Interviewer: The target is ornithine cyclodeaminase from unclassified Chloroflexota: MKIRILGADAIARACPMHDAIDVVEEGFRALSSGRAHVPLRLVLPLRERDSSVLFMPAALDGGDAATVKVVSVVPGNSSRGLPIVQGAVLLVDATTGSPRALLDGTALTALRTGAAGGVAARRLARSDARVVAVYGSGVQARAQLQALVALRRYREIRVSSRHREHAAAFAAEFSRPGVKVVVSGREAARGADIVACATTSAEPVFDATDLAPGAHVTGVGSYRPDMREIPPEALAGALVVVDQRDAAVAEAGELIAAIEGGLIKKEDLIEIGEDRARRTSAGQRTVFKSVGNAVQDLVVAARVFERAEALGLGSLVEL

The starting minibinder is: SKSYPEMSVEELDAELGQWLELIGAELAIALTNSLRRQARDAGDKAALDKVLEVMRYAGIEPR

What is the site like?

Designer: The target offers a hydrophobic patch around Leu54, Val73 and Val85, basic residues including Lys69, Arg112 and Arg162, and loops bearing Thr200 and Tyr223. All structures and outcomes here are computed, not measured. Substitutions are always in the binder, and the contact partners we name are the target's.

Interviewer: The first trial changes leucine 35 to proline and isoleucine 60 to leucine. Leu35 rests on Ile84, and Ile60 grazes Arg224. Is predicted binding better or worse?

Designer: Far worse, with no reliable placement, so the start remains the working design. Proline probably disrupts the second helix, though neither substitution is isolated.

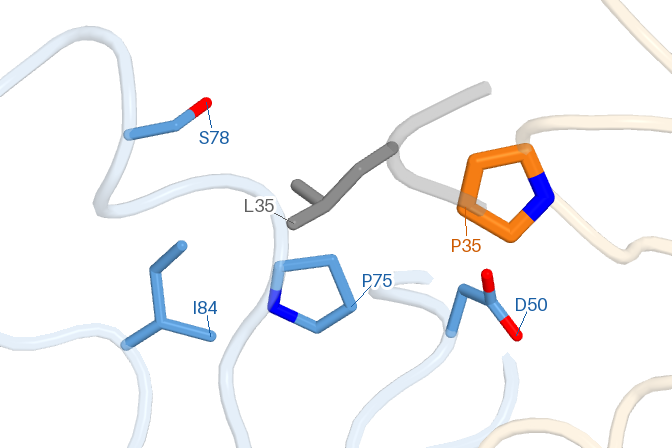
Leucine 35 to proline, overlaid on the earlier pose near Pro75 and Ile84, with the old side chain gray, the new orange and target residues blue. Only one of the repeated predictions is pictured each time, with dashes for its possible hydrogen bonds; the text follows the consensus of the predictions, so the two can differ.

Interviewer: Take glutamate 10 to arginine, leucine 22 to valine, glutamate 53 to lysine and isoleucine 60 to valine. Glu10 touches His163 and His166, Leu22 meets Val85 and Thr109, and Glu53 pairs with Arg162. Would the modelled hold be firmer?

Designer: No, far less firm, and the binder's position is uncertain. Lys53 may repel Arg162, but any of these changes could contribute.

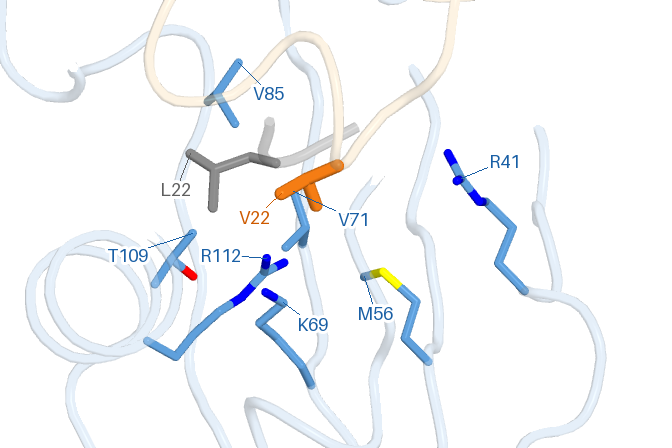
Leucine 22 to valine, near target Val71, Val85 and Thr109.

Interviewer: Consider glycine 17 to alanine, glutamate 21 to histidine, alanine 25 to tryptophan and serine 34 to isoleucine. Gly17 skims Gln140, Glu21 bonds with Arg112, Thr113 and Tyr223, Ala25 meets Tyr223 and Arg224, and Ser34 touches Pro75. How does this stack up?

Designer: Far behind in predicted binding, without a dependable pose. Histidine lacks the negative charge that suits Arg112, and tryptophan may be too bulky.

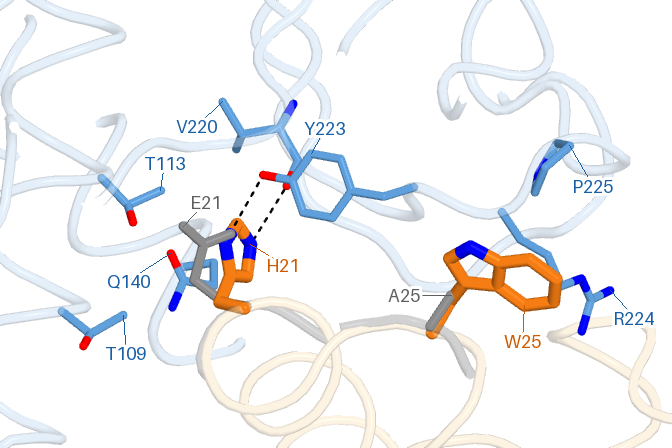
Glutamate 21 to histidine and alanine 25 to tryptophan, near target Thr113, Tyr223 and Arg224.

Interviewer: Are serine 3 to threonine and leucine 31 to phenylalanine expected to worsen binding? Ser3 brushes Ser78, and Leu31 lies against Val73, Pro75 and Ile84.

Designer: Yes, it is worse. Thr3 still brushes Ser78, but Phe31 loses Ile84, suggesting that a flat ring fits this patch less well.

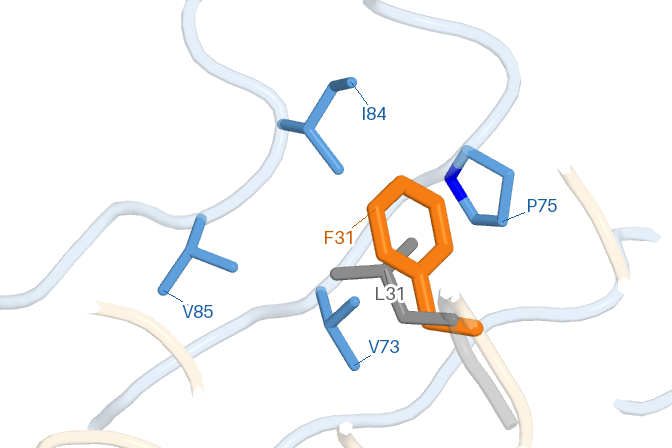
Leucine 31 to phenylalanine, near target Val73, Pro75 and Ile84.

Interviewer: Now proline 5 to leucine and leucine 20 to phenylalanine. Pro5 has no lasting contact, and Leu20 touches Tyr223. Tell me whether predicted binding is better or worse.

Designer: Better, and both enter the working design. Phe20 keeps Tyr223 and adds Thr200 and Met227, probably filling the space between those loops. Leu5 finds no steady partner, though it could help indirectly.

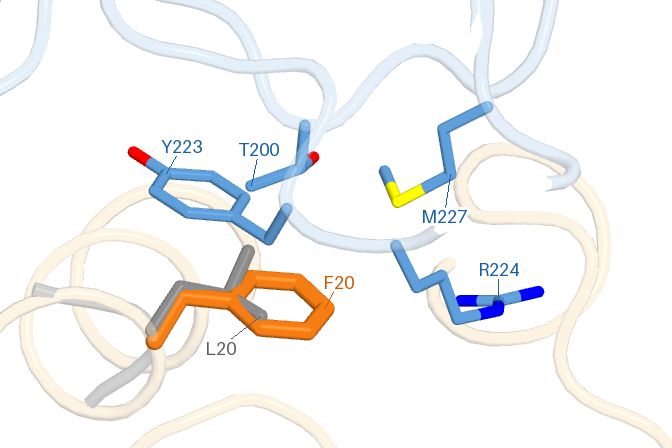
Leucine 20 to phenylalanine, near target Thr200, Tyr223 and Met227.

Interviewer: Suppose we have tyrosine 4 to leucine, glycine 17 to valine, phenylalanine 20 to isoleucine and glutamate 53 to tyrosine. Tyr4 touches Ser78, Pro83 and Ile84, Gly17 grazes Thr200, Phe20 spans those loops, and Glu53 pairs with Arg162. Would the binder hold more firmly?

Designer: No, less firmly in the prediction. Val17 gains packing around Thr200, but Leu4 keeps only Ser78, Ile20 only Tyr223, and Tyr53 meets Arg162 without a salt bridge. The losses seem to outweigh the gain.

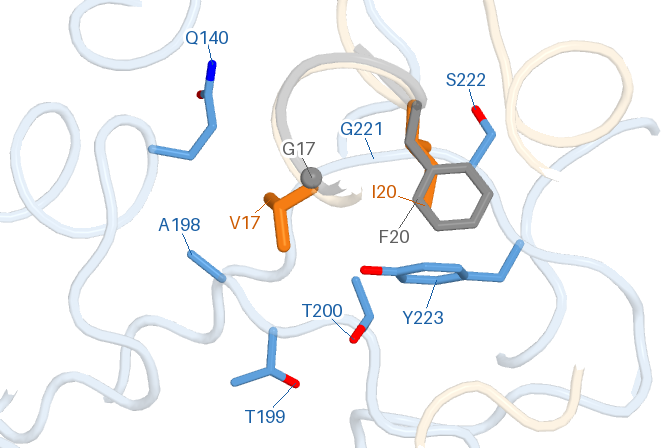
Phenylalanine 20 to isoleucine and glycine 17 to valine, near target Gln140, Thr200 and Tyr223.

Interviewer: How do glutamine 18 to phenylalanine and alanine 58 to asparagine compare with the working design? Gln18 touches Val139, while Ala58 meets Thr200 and bonds through its backbone to Arg224.

Designer: Behind it on computed binding. Phe18 adds Thr106, Thr109 and Ala110, while Asn58 hydrogen-bonds to Thr200 but loses Arg224. That loss may be the cost, or the ring may fit awkwardly.

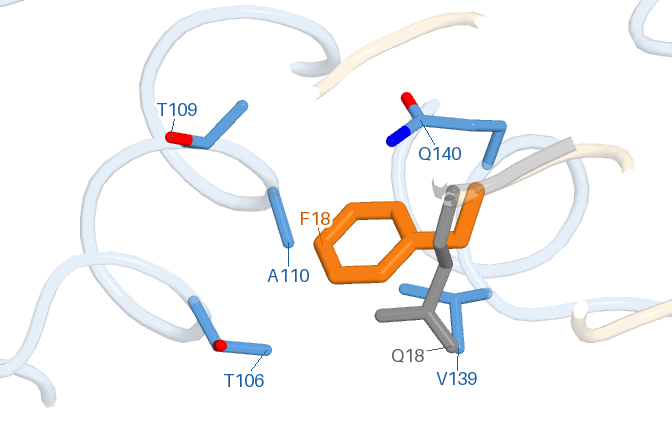
Glutamine 18 to phenylalanine, near target Thr106, Thr109 and Val139.

Interviewer: This trial combines leucine 22 to aspartate, isoleucine 23 to glutamine, leucine 27 to valine and tyrosine 57 to phenylalanine. Leu22, Ile23 and Leu27 cover the hydrophobic patch, and Tyr57 lies along Arg162, Thr200 and Ser201. Will it bind worse?

Designer: Yes, far worse by prediction, with no trustworthy placement. Adjacent polar side chains may leave too little to cover that patch.

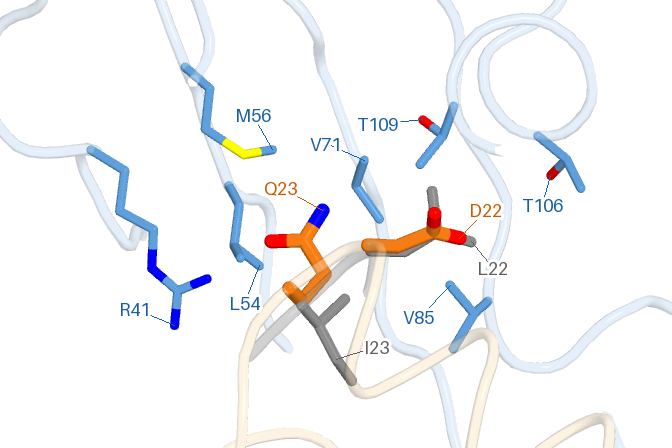
Isoleucine 23 to glutamine and leucine 22 to aspartate, overlaid on the earlier pose near target Leu54, Val71 and Val85.

Interviewer: Take glutamine 18 to leucine, at the Val139 contact, with leucine 22 to aspartate, leucine 27 to valine and tyrosine 57 to phenylalanine again. Better or worse?

Designer: Predicted binding is better, and all four carry forward. Asp22 forms salt bridges with Lys69 and Arg112, Leu18 adds Thr106, Thr109 and Ala110, Val27 moves from Leu54 to Val73, and Phe57 keeps tyrosine's contacts. The acid plausibly suits its basic neighbours. The contrast with the previous trial comes from keeping binder Ile23, adding Leu18, or both.

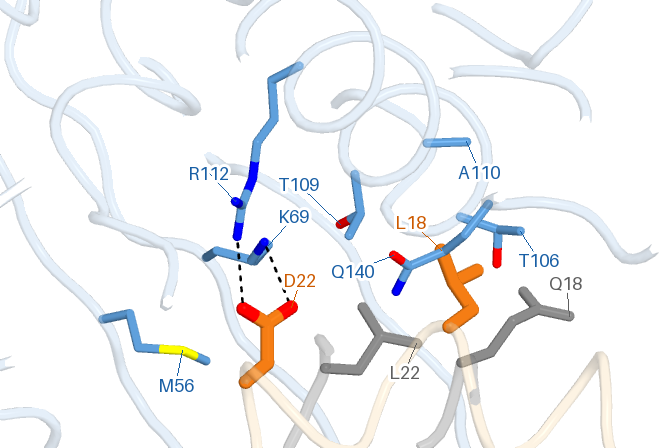
Leucine 22 to aspartate and glutamine 18 to leucine, near target Lys69, Thr109 and Arg112.

Interviewer: Would glycine 17 to serine and glutamate 53 to alanine give a firmer hold? Gly17's backbone now bonds to Gln140, and Glu53 still pairs with Arg162.

Designer: No, the modelled hold is less firm. Ser17 keeps that bond, but Ala53 hardly reaches Arg162, so the missing salt bridge is the likelier cause.

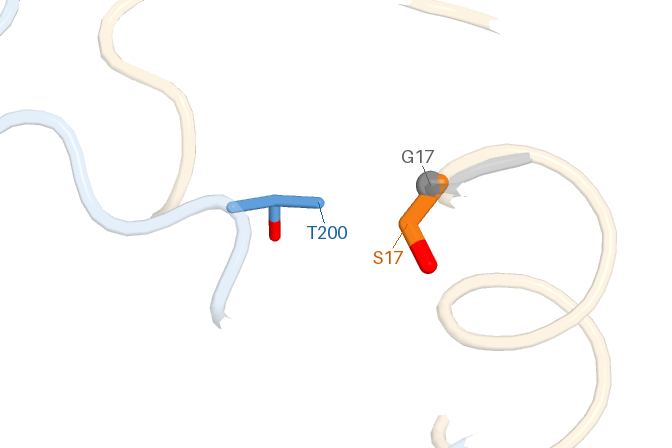
Glycine 17 to serine, near target Thr200.

Interviewer: Where do leucine 16 to valine and glutamine 38 to valine stand against the working design? Leu16 grazes Val85, and Gln38 hydrogen-bonds to Ser78 and the backbone of Pro75.

Designer: Far behind on predicted binding. Val16 settles against Thr200, but Val38 merely brushes Ser78. Its short nonpolar side chain cannot make glutamine's bonds, which probably secure the second helix.

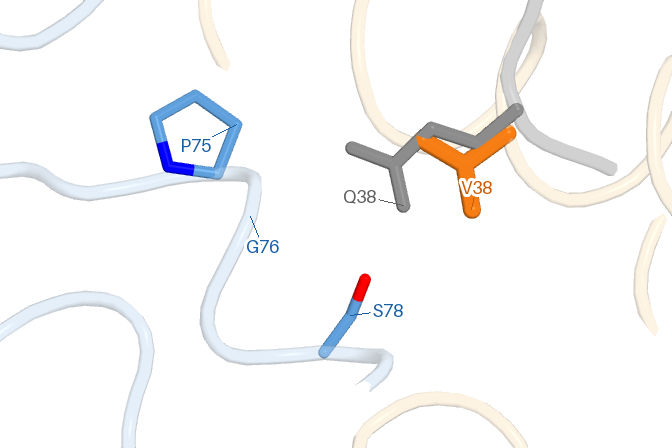
Glutamine 38 to valine, near target Pro75, Gly76 and Ser78.

Interviewer: Consider leucine 18 to asparagine, tryptophan 19 to serine, phenylalanine 57 to glutamine and alanine 58 to glutamate. Leu18's partners include Thr109 and Val139, Trp19 covers Val71 and Val85, Phe57 lies along Thr200, and Ala58 bonds to Arg224. Is binding expected to suffer?

Designer: Yes, greatly, and no convincing pose emerges. Making all these positions polar probably removes too much packing, though the blame cannot be divided.

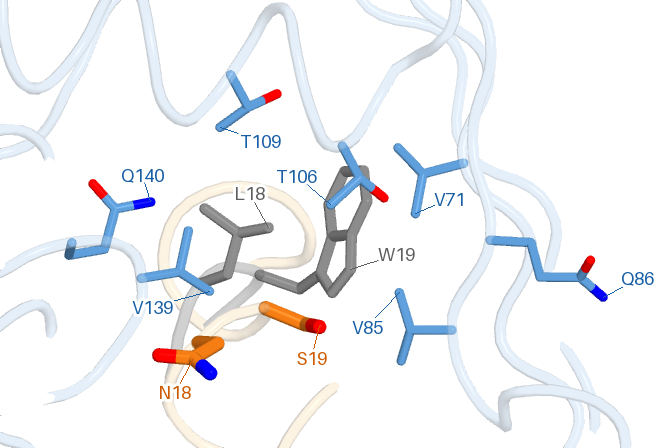
Tryptophan 19 to serine and leucine 18 to asparagine, near target Val71, Val85 and Val139.

Interviewer: Now tryptophan 19 to methionine, isoleucine 23 to valine, glutamine 38 to tyrosine and alanine 58 to phenylalanine. Ile23 touches Leu54 and Val73, and the others sit as just described. Does predicted binding improve or worsen?

Designer: It is far worse, with the placement unresolved. Smaller side chains may underfill the hydrophobic patch, while the new rings may crowd their neighbours.

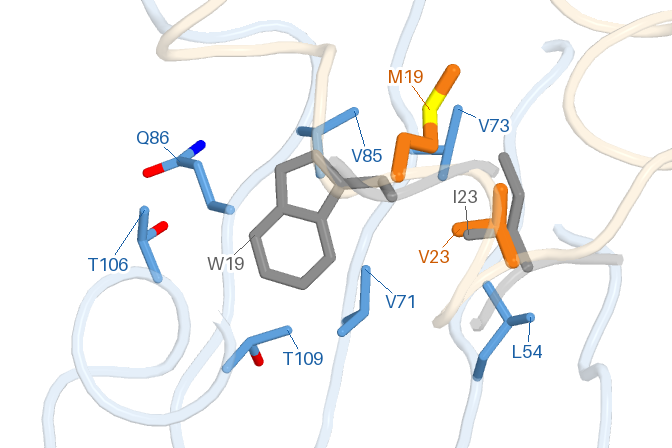
Tryptophan 19 to methionine and isoleucine 23 to valine, near target Leu54, Val73 and Val85.

Interviewer: With glutamate 15 to asparagine and lysine 50 to glutamine, would the hold be firmer? Glu15 only skims Val85, and Lys50 has no regular partner.

Designer: Yes, far firmer in the prediction, and both join the working design. Asn15 just grazes Val139 and Gln50 still lacks a partner, so their contacts don't explain it. Elsewhere, binder Tyr4 shifts onto Arg80 and Gly81, and Leu5 gains a backbone bond with Ser78, suggesting an indirect effect.

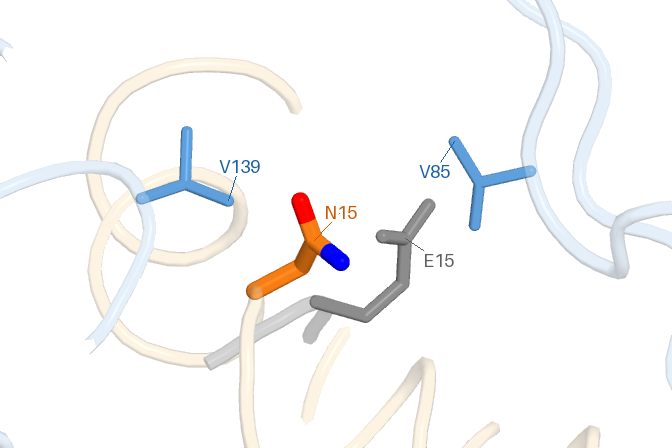
Glutamate 15 to asparagine, near target Val85 and Val139.

Interviewer: How do tyrosine 4 to arginine and isoleucine 29 to tryptophan stack up? Tyr4 rests on Ser79, Arg80 and Gly81, and Ile29 brushes Arg224.

Designer: Far behind on computed binding. Arg4 trades that packing for a bond to Ser79's backbone, Trp29 makes no lasting contact, and binder Leu5 loses its bond to Ser78. Positive charge may be unwelcome beside target Arg80, though tryptophan could also contribute.

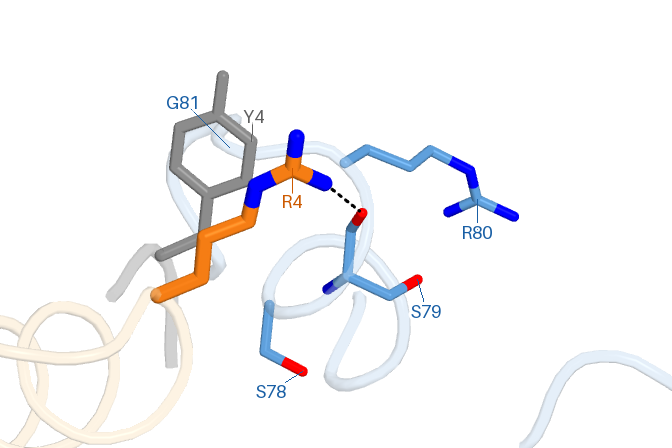
Tyrosine 4 to arginine, near target Ser79, Arg80 and Gly81.

Interviewer: Which design is best overall?

Designer: The binder carrying Leu5, Asn15, Leu18, Phe20, Asp22, Val27, Gln50 and Phe57 has a confidently modelled interface and is predicted to bind far better than the start.

Its sequence is: SKSYLEMSVEELDANLGLWFEDIGAEVAIALTNSLRRQARDAGDKAALDQVLEVMRFAGIEPR

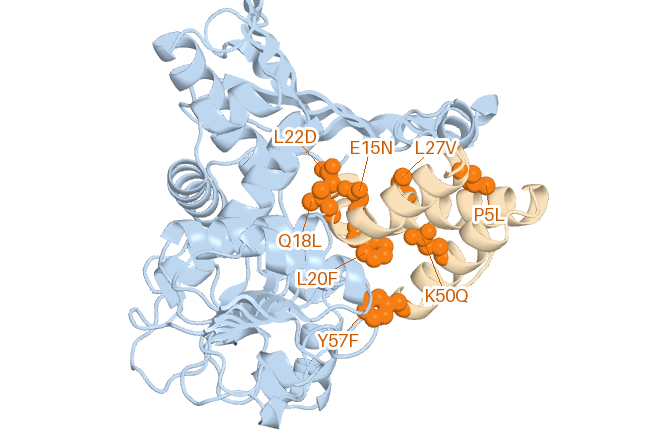
The whole final complex, with the target pale blue, the binder pale orange and side chains that differ from the start as orange spheres.

Interviewer: What does this target want from a binder?

Designer: Since substitutions come in groups, individual preferences are inferences. The predictions favor hydrophobic Trp19, Ile23, Val27 and Leu31 over the target's nonpolar patch, Leu18 against Thr109, and aromatic Phe20 and Phe57 around Thr200. They favor acids at binder positions 21 and 22 for the basic site formed by Lys69 and Arg112, and at 13 and perhaps 53 for Arg162. Binder Gln38 supplies hydrogen bonds, Tyr4 packs against Arg80, and small Ala58 keeps a backbone bond to Arg224.

They disfavor proline within the second helix, a ring at binder position 31, bulk at 58, loss of Gln38's bonds, and polar replacements at 19 or 23. Where a hydrophobic residue gives way to a charged one, they favor having opposite charges within reach and the neighbouring packing intact.